The surface covered here is a broad stretch of an AraC family transcriptional regulator from an unclassified Vibrio. It combines helix faces, aromatic side chains on strands, and loops rich in acidic residues. A two-helix minibinder of 67 residues lies across it. Every structure and every effect on binding below is a computed prediction, and none has been measured.

The target, possibly a single domain of the protein: MKTQTLEPFKIAYIRLTGPYGEGIPQAMEKIGEWAKSHDIPDANRVHIFHDDPDVTPAEACRADIGMMVPEDVETPHDIALQEIPAGEYATLRKIVTEFSQYGEMWQNLMEQIEASDSHMGDGPCFELYHTCDEQATDVSVYISLCNDQSSQKQQA

The starting binder: SEKSKREEFRDALDEFRDRMDDLKERLREEFGEEGQSFSNWEVFAAYVAVTAATVRKLKRVLKELQS

Predicted starting complex, target first:
Amino acid sequence: MKTQTLEPFKIAYIRLTGPYGEGIPQAMEKIGEWAKSHDIPDANRVHIFHDDPDVTPAEACRADIGMMVPEDVETPHDIALQEIPAGEYATLRKIVTEFSQYGEMWQNLMEQIEASDSHMGDGPCFELYHTCDEQATDVSVYISLCNDQSSQKQQA
Amino acid sequence: SEKSKREEFRDALDEFRDRMDDLKERLREEFGEEGQSFSNWEVFAAYVAVTAATVRKLKRVLKELQS
Repeated sequence: MKTQTLEPFKIAYIRLTGPYGEGIPQAMEKIGEWAKSHDIPDANRVHIFHDDPDVTPAEACRADIGMMVPEDVETPHDIALQEIPAGEYATLRKIVTEFSQYGEMWQNLMEQIEASDSHMGDGPCFELYHTCDEQATDVSVYISLCNDQSSQKQQA
Repeated sequence: SEKSKREEFRDALDEFRDRMDDLKERLREEFGEEGQSFSNWEVFAAYVAVTAATVRKLKRVLKELQS
């Protein structure tokens, strides 16, 4: 299993509330237009999905559609800022040519954690799109890990 | 039990594979070859919706297994 220690970083994002998939193209376009107007390269996009629709009503599911930004950036009222916490993460990086390969990456990473001695932490699970074009995407998936077993019980 | 929760995790993985296969077939029917196009935002959004839902379920089940 591959692990990475991340330094904390900021994302500018739009939070979508509702059935997953709805509004994503519009949110991505809005983030891109904002970034262009602020001379921020359109790269390192970050998506976070917070809720399991099997236990959270679809209309309440939250998706953060965002991009890495400089620490000192200011955003308008309709674009929020959050910090992805520092810590240990399980990760996979692949150049994918089909959207079904994202699912395979997540499956493989979840299976690797299950087979390991590592425990999932309280930090986020997220996708980092390093670059995208019409034929391929260079993407990493990340799952927060706990540094020791006692830390996993702190939020029970 | 840990064995029962491990079976639940394996069942969730199998469900994920089935949902992705079903989605791929549905997108081929709706969009033809565009159902595999990397540049089609509707196709992207559909895959993201299924992937996100299943990843969150896998996370919940695995975290319960490890507790």

Each trial mutates the binder and is compared with the reference, the best design so far.

Q: Binder S39, in the loop, touches target E134. On helix 2, A52 meets target Y20 and F49, A53 meets target P53, and L58 meets target M110. What happens with S39K, A52T, A53I and L58V?

A: The modelled interaction gets far weaker, and the starting design stays. The variant has no reliable placement, so its contacts cannot be read. Three β-branched residues, which fork close to the backbone, may be too awkward for one helix.

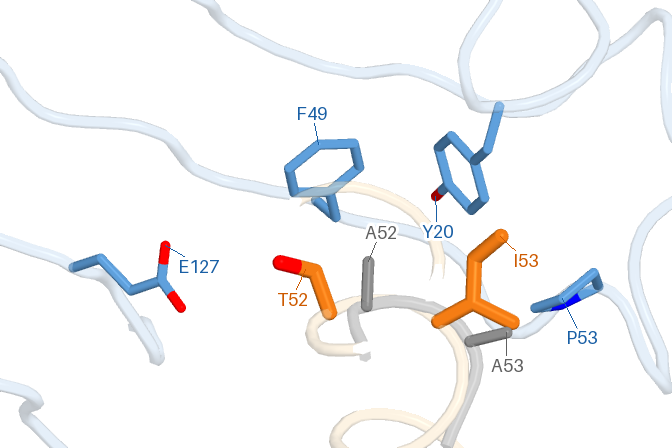
A52T and A53I near target Y20, F49 and P53, with old side chains gray, new ones orange and target residues blue. The close-ups each come from a single predicted structure, whose polar contacts are dashed; the description keeps to bonds found in a majority of the models.

Q: On helix 2, Y47 rests on target F99 and S100, and A53 on target P53. How do Y47W and A53P fare?

A: They strengthen the modelled interaction, and both enter the reference. W47 keeps the same partners with a broader ring, while the new proline reaches target Y20 as well as target P53. Either could help, since tryptophan offers more nonpolar surface and proline sits well against aromatic rings.

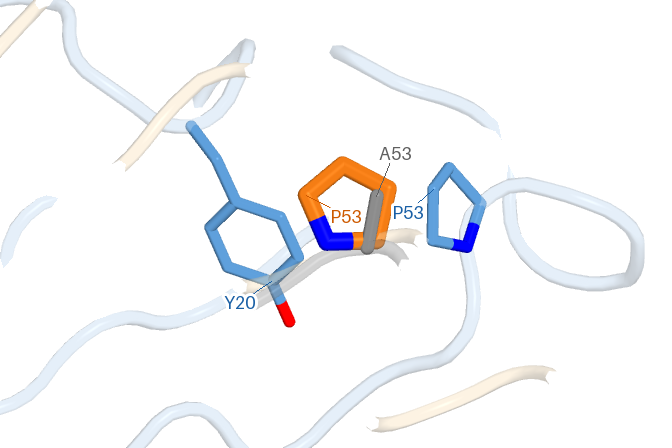
A53P with target Y20 and P53.

Q: Binder R56, on helix 2, hydrogen-bonds to the backbone of target F49 and H50 and lies along H50, D51 and D52. L58 touches target M110. What about R56I with L58I?

A: The modelled interaction weakens. I58 still meets target M110, and I56 touches target F49, D51 and D52 without hydrogen bonds. Binder R60 also loses its salt bridge to target D54. Short, branched isoleucine may follow this surface less well than a long, flexible side chain.

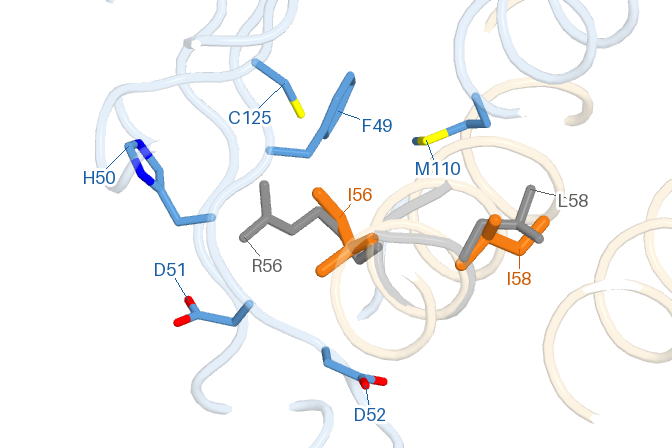
R56I and L58I with target F49, H50, D51, D52 and M110.

Q: L13 on helix 1 lies against target Q107 and E111, and E42 on helix 2 against target P25. What do L13E and E42L do?

A: The result is a weaker modelled interaction. E13 keeps its neighbours but puts a negative charge beside target E111, a likely source of repulsion. L42 only grazes target P25.

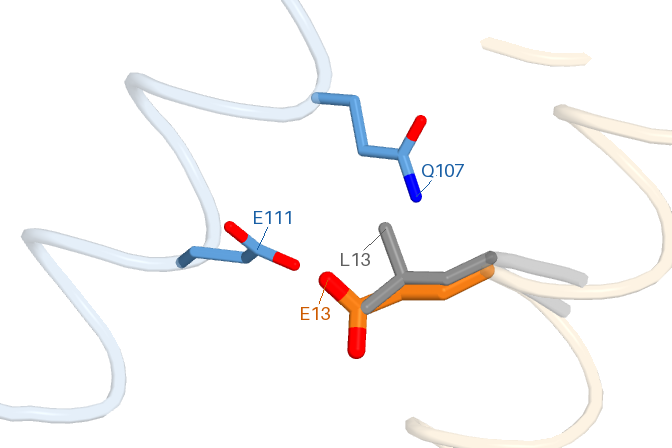
L13E with target Q107 and E111.

Q: Take L13 and S39 again, along with two helix 2 residues: W41, covering target P25, M28 and E29, and R60, salt-bridged to target D52 and D54. What follows from L13S, S39K, W41Q and R60Y?

A: The modelled interaction is much weaker. S13 hydrogen-bonds to target Q107 and E111, and K39 still touches target E134. However, Q41 retains only target P25, and Y60 forms no salt bridges. The lost nonpolar cover and charge pairing probably outweigh the new bonds.

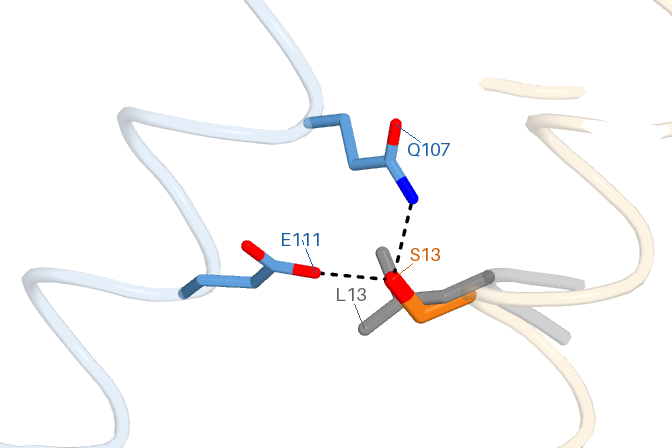
L13S beside target Q107 and E111.

Q: M20 on helix 1 touches target G103, and loop residue S37 brushes target F99. R56 holds the target backbone at F49 and H50, and Q66, late in helix 2, holds it from S118 to M120. How about M20F, S37R, R56Q and Q66M?

A: Together they weaken the modelled interaction. F20 and R37 add little contact. Q56 keeps only the bond to target F49, and M66 trades its bonds to target S118 and M120 for contact with I113 and E114. Poorer anchoring to the target backbone may contribute.

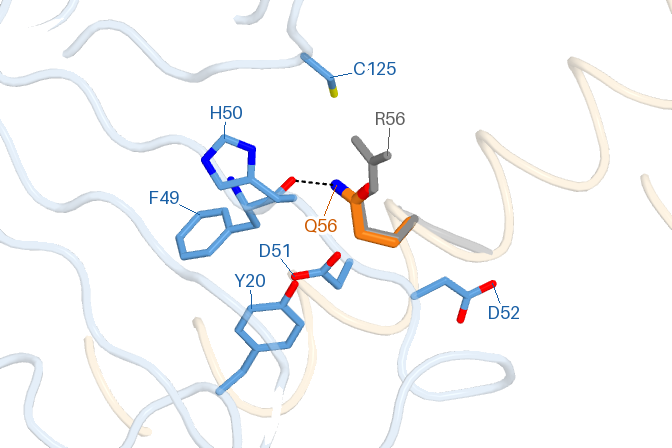
R56Q with target F49, H50, D51 and D52.

Q: F16 on helix 1 sits over target G103 and Q107, while E42 touches target P25. What is the effect of F16W and E42D?

A: The modelled interaction comes out weaker. W16 additionally reaches target W106, but the shorter D42 hardly meets target P25. Binder F44 and V48 lose target Y102 and G21 respectively, so the larger ring may be nudging the binder out of position.

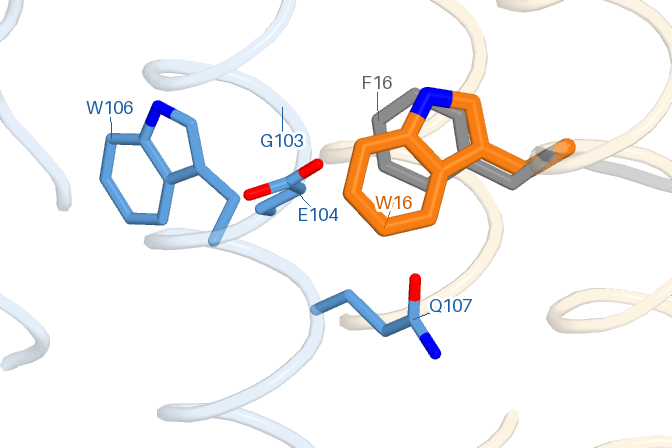
F16W with target G103, W106 and Q107.

Q: In the binder loop, F38 spreads over target V96 to F99, Y102 and E134 to A136, and S39 touches target E134. What comes of F38L and S39G?

A: The modelled interaction gets stronger, and this pair joins the reference. L38 touches fewer residues, keeping target T97, E98, F99, E134 and A136, but gains a backbone-to-backbone hydrogen bond with E134. G39 makes little contact. A smaller side chain next to a flexible glycine plausibly lets the loop settle into that bond.

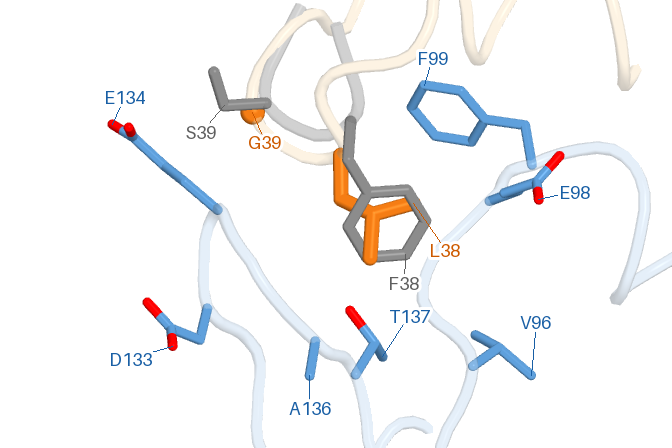
F38L and S39G with target V96, E98, F99, E134 and A136.

Q: F44 on helix 2 nestles among target I24, M28, H47, F99, Y102 and Y129, and R56 bonds to the target backbone at F49 and H50. What happens with F44H and R56M?

A: The modelled interaction is essentially unchanged, so the reference stays. H44 has fewer neighbours but hydrogen-bonds to target Y129. M56 gives up the backbone bonds and stretches along target F49 to D52 and C125. Gains and losses may cancel, and arginine's hydrogen bonds appear not to be indispensable.

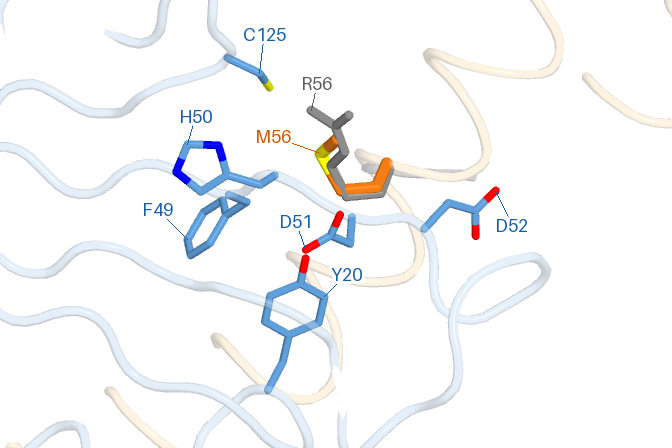
R56M with target F49, H50, D51, D52 and C125.

Q: S37 skims target F99 and E134, and L38 sits between the target loops carrying those residues. R56 and Q66 each bond to target backbone. How do S37M, L38R, R56N and Q66F fare?

A: This set makes the modelled interaction weaker. R38 swaps leucine's contacts and backbone bond for target T137 alone, and M37 adds little. N56 bonds to the backbone of target F49 and D51, while F66 lies on target D117 to H119 without hydrogen bonds. Losing the loop's nonpolar anchor is one likely cost.

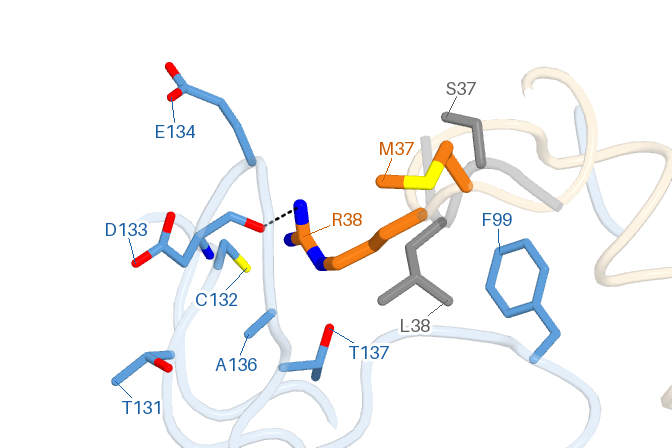
L38R and S37M with target F99, E134, A136 and T137.

Q: K24 on helix 1 pairs with target E98, and L38 lies by target F99 and E134. On helix 2, V48 touches target G21, I24 and F49, while K59 lies on target M120 and C125 and bonds to the G123 backbone. What about K24L, L38A, V48T and K59R?

A: A weaker modelled interaction results. L24 cannot form the salt bridge, A38 only brushes its surroundings, T48 loses target G21, and R59 moves its bond to target G121. Alanine is probably too small for leucine's space, though the other mutations may share the cost.

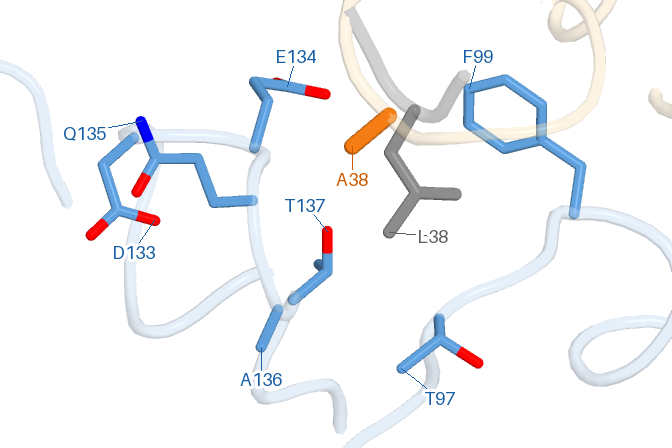
L38A with target T97, F99, E134 and T137.

Q: M20 touches target G103. On helix 2, R56 lies along target H50 to D52, K57 pairs with target D54, and L62 meets target I113, E114 and M120. What do M20I, R56Y, K57E and L62H do?

A: They leave the modelled interaction weaker. I20 adds target E104 and Q107, Y56 preserves arginine's backbone bonds, and H62 trades target E114 for a bond to the S118 backbone. E57 replaces a salt bridge with like charges at target D54, making it the clearest suspect.

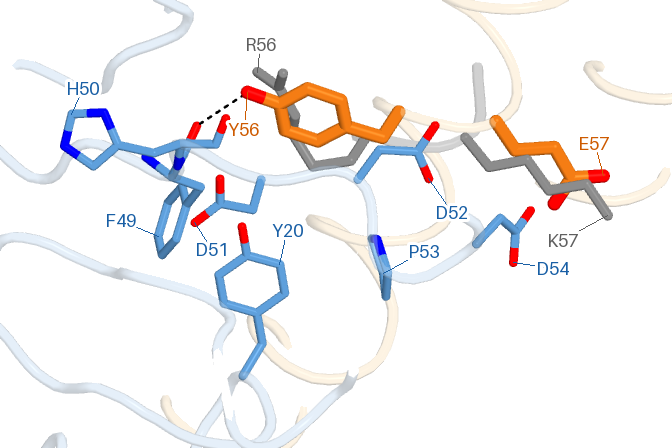
R56Y and K57E with target F49, H50, D52 and D54.

Q: Besides M20 on target G103 and V48 on target G21, I24 and F49, helix 2 has V43 on target F99 and K63 bound to target G121 and D122. What follows from M20H, V43P, V48I and K63R?

A: The modelled interaction weakens sharply. H20 gains a bond to the backbone of target S100, P43 and R63 keep their partners, and I48 loses target G21. Elsewhere, binder K24 loses its salt bridge and L38 its backbone bond. The local contacts hardly explain so large a drop, though proline might distort the helix.

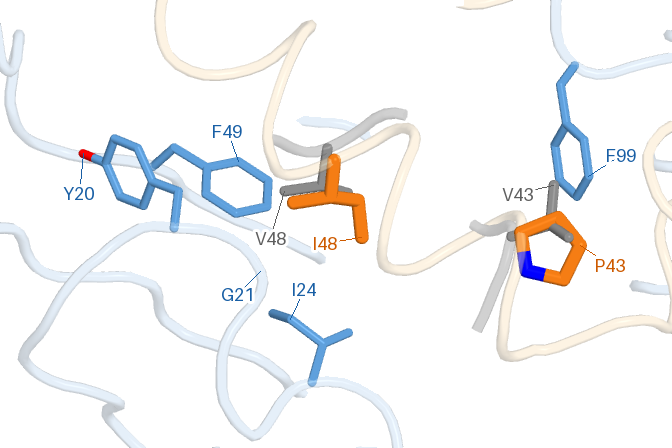
V48I and V43P with target G21, I24, F49 and F99.

Q: R17 on helix 1 grazes target Q107. In the loop, G35 has no lasting contact and S37 skims target F99 and E134. W41 covers target P25, M28 and E29. How about R17Q, G35A, S37N and W41L?

A: With these the modelled interaction grows stronger, and all four pass into the reference. N37 rests properly on target E134, and L41 keeps all of tryptophan's partners, while Q17 and A35 remain marginal. Binder L62 regains target M110. Leucine may supply enough nonpolar cover with less bulk, but no single mutation can be credited.

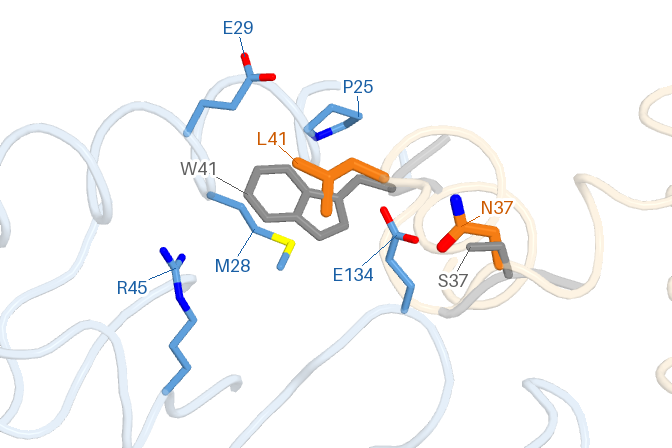
W41L and S37N with target P25, M28, E29 and E134.

Q: On helix 2, V43 touches target F99, and A49 just reaches target Y20 and G21. What is the effect of V43S and A49P?

A: The modelled interaction gets weaker. S43 still meets target F99, and P49 presses closer to target Y20 and G21. However, binder R56 loses its bond to target F49, and L62 loses target M110. A second proline might shift the helix, and serine offers an aromatic ring less than valine does.

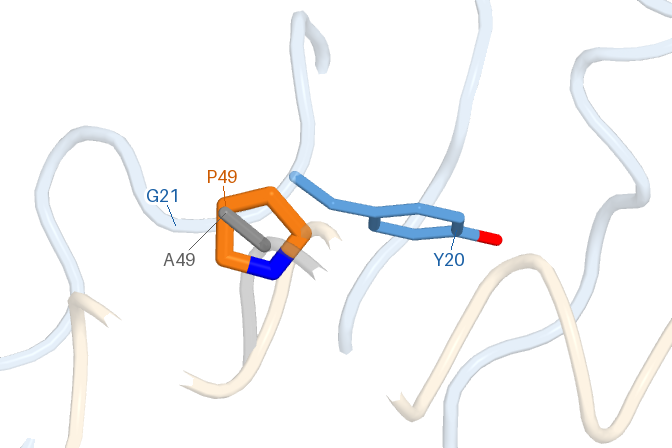
A49P with target Y20 and G21.

Q: R6 on helix 1 forms a salt bridge with target E114, and L58 rests on target M110. What happens with R6Y and L58N?

A: The modelled interaction becomes far weaker, and no trustworthy bound arrangement emerges. Tyrosine cannot supply the positive charge, and asparagine is a polar substitute for leucine beside a methionine. Either or both could be responsible.

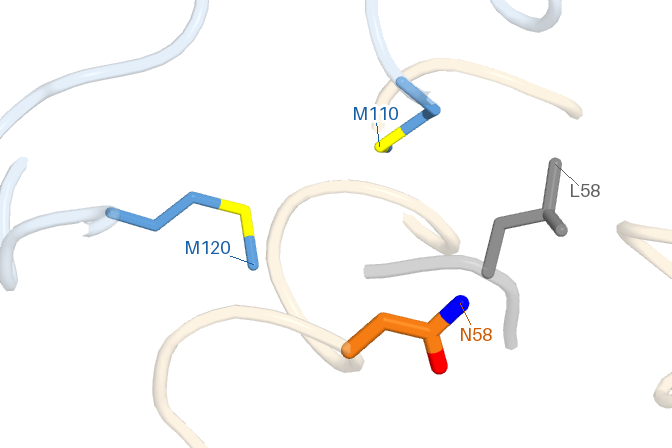
L58N with target M110 and M120, the variant overlaid on the earlier design's pose.

Q: Loop residue N40 lightly touches target F99, and A52 sits against target Y20 and F49. What comes of N40R and A52L?

A: They weaken the modelled interaction greatly. R40 remains peripheral. L52 leaves target Y20 and reaches target F49, W106 and E127, while binder F44, V48 and R56 each lose a contact. Leucine probably wedges into a space suited to alanine, which would also fit the earlier result with threonine.

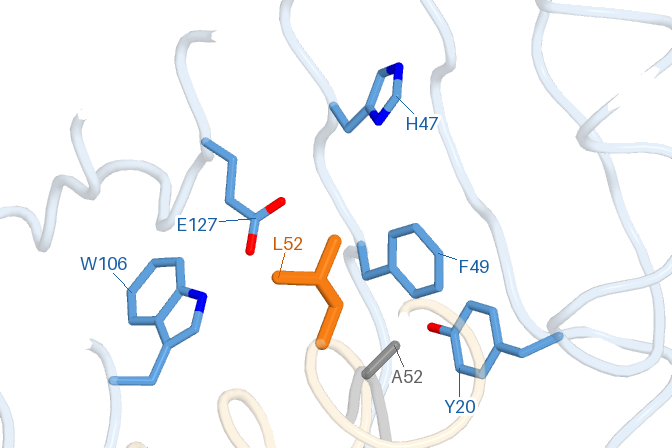
A52L with target Y20, F49, W106 and E127.

The best design overall carries R17Q, G35A, S37N, F38L, S39G, W41L, Y47W and A53P. Its modelled interaction is far stronger than the starting design's, and its interface is predicted with confidence.

Its sequence: SEKSKREEFRDALDEFQDRMDDLKERLREEFGEEAQNLGNLEVFAAWVAVTAPTVRKLKRVLKELQS

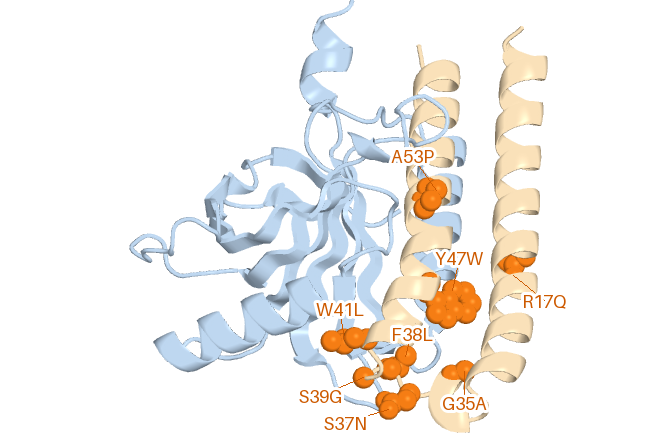
The final complex, with the target pale blue, the binder pale orange and side chains that differ from the start as orange spheres.

So what does this target want? Mutations always came in groups, so advice on any one position is an inference. The predictions favor a nonpolar face on binder helix 2: L41 over target P25 and M28, F44 among the target's aromatics, V43 and W47 on target F99, V48 on target I24 and F49, and L58 and L62 by target M110. Position 52 seems to need a small side chain, with a compact proline at 53. Helix 1 adds L13 and F16 against target Q107.

In the binder loop, the predictions favor leucine at 38 followed by glycine, with a backbone bond to target E134. Around the edges they favor positive charges: binder R6 and R10 by target E114, K24 by target E98, K57 and R60 by target D54, and K63 by target D122. Binder R56 and Q66 hold exposed target backbone, although methionine at 56 is tolerated alongside F44H.

The predictions argue against acidic residues at binder positions 13 and 57, extra bulk at 52, β-branched or polar replacements at 58, and alanine or arginine at 38. Prolines at 43 and 49 also appear only in designs with weaker modelled interactions.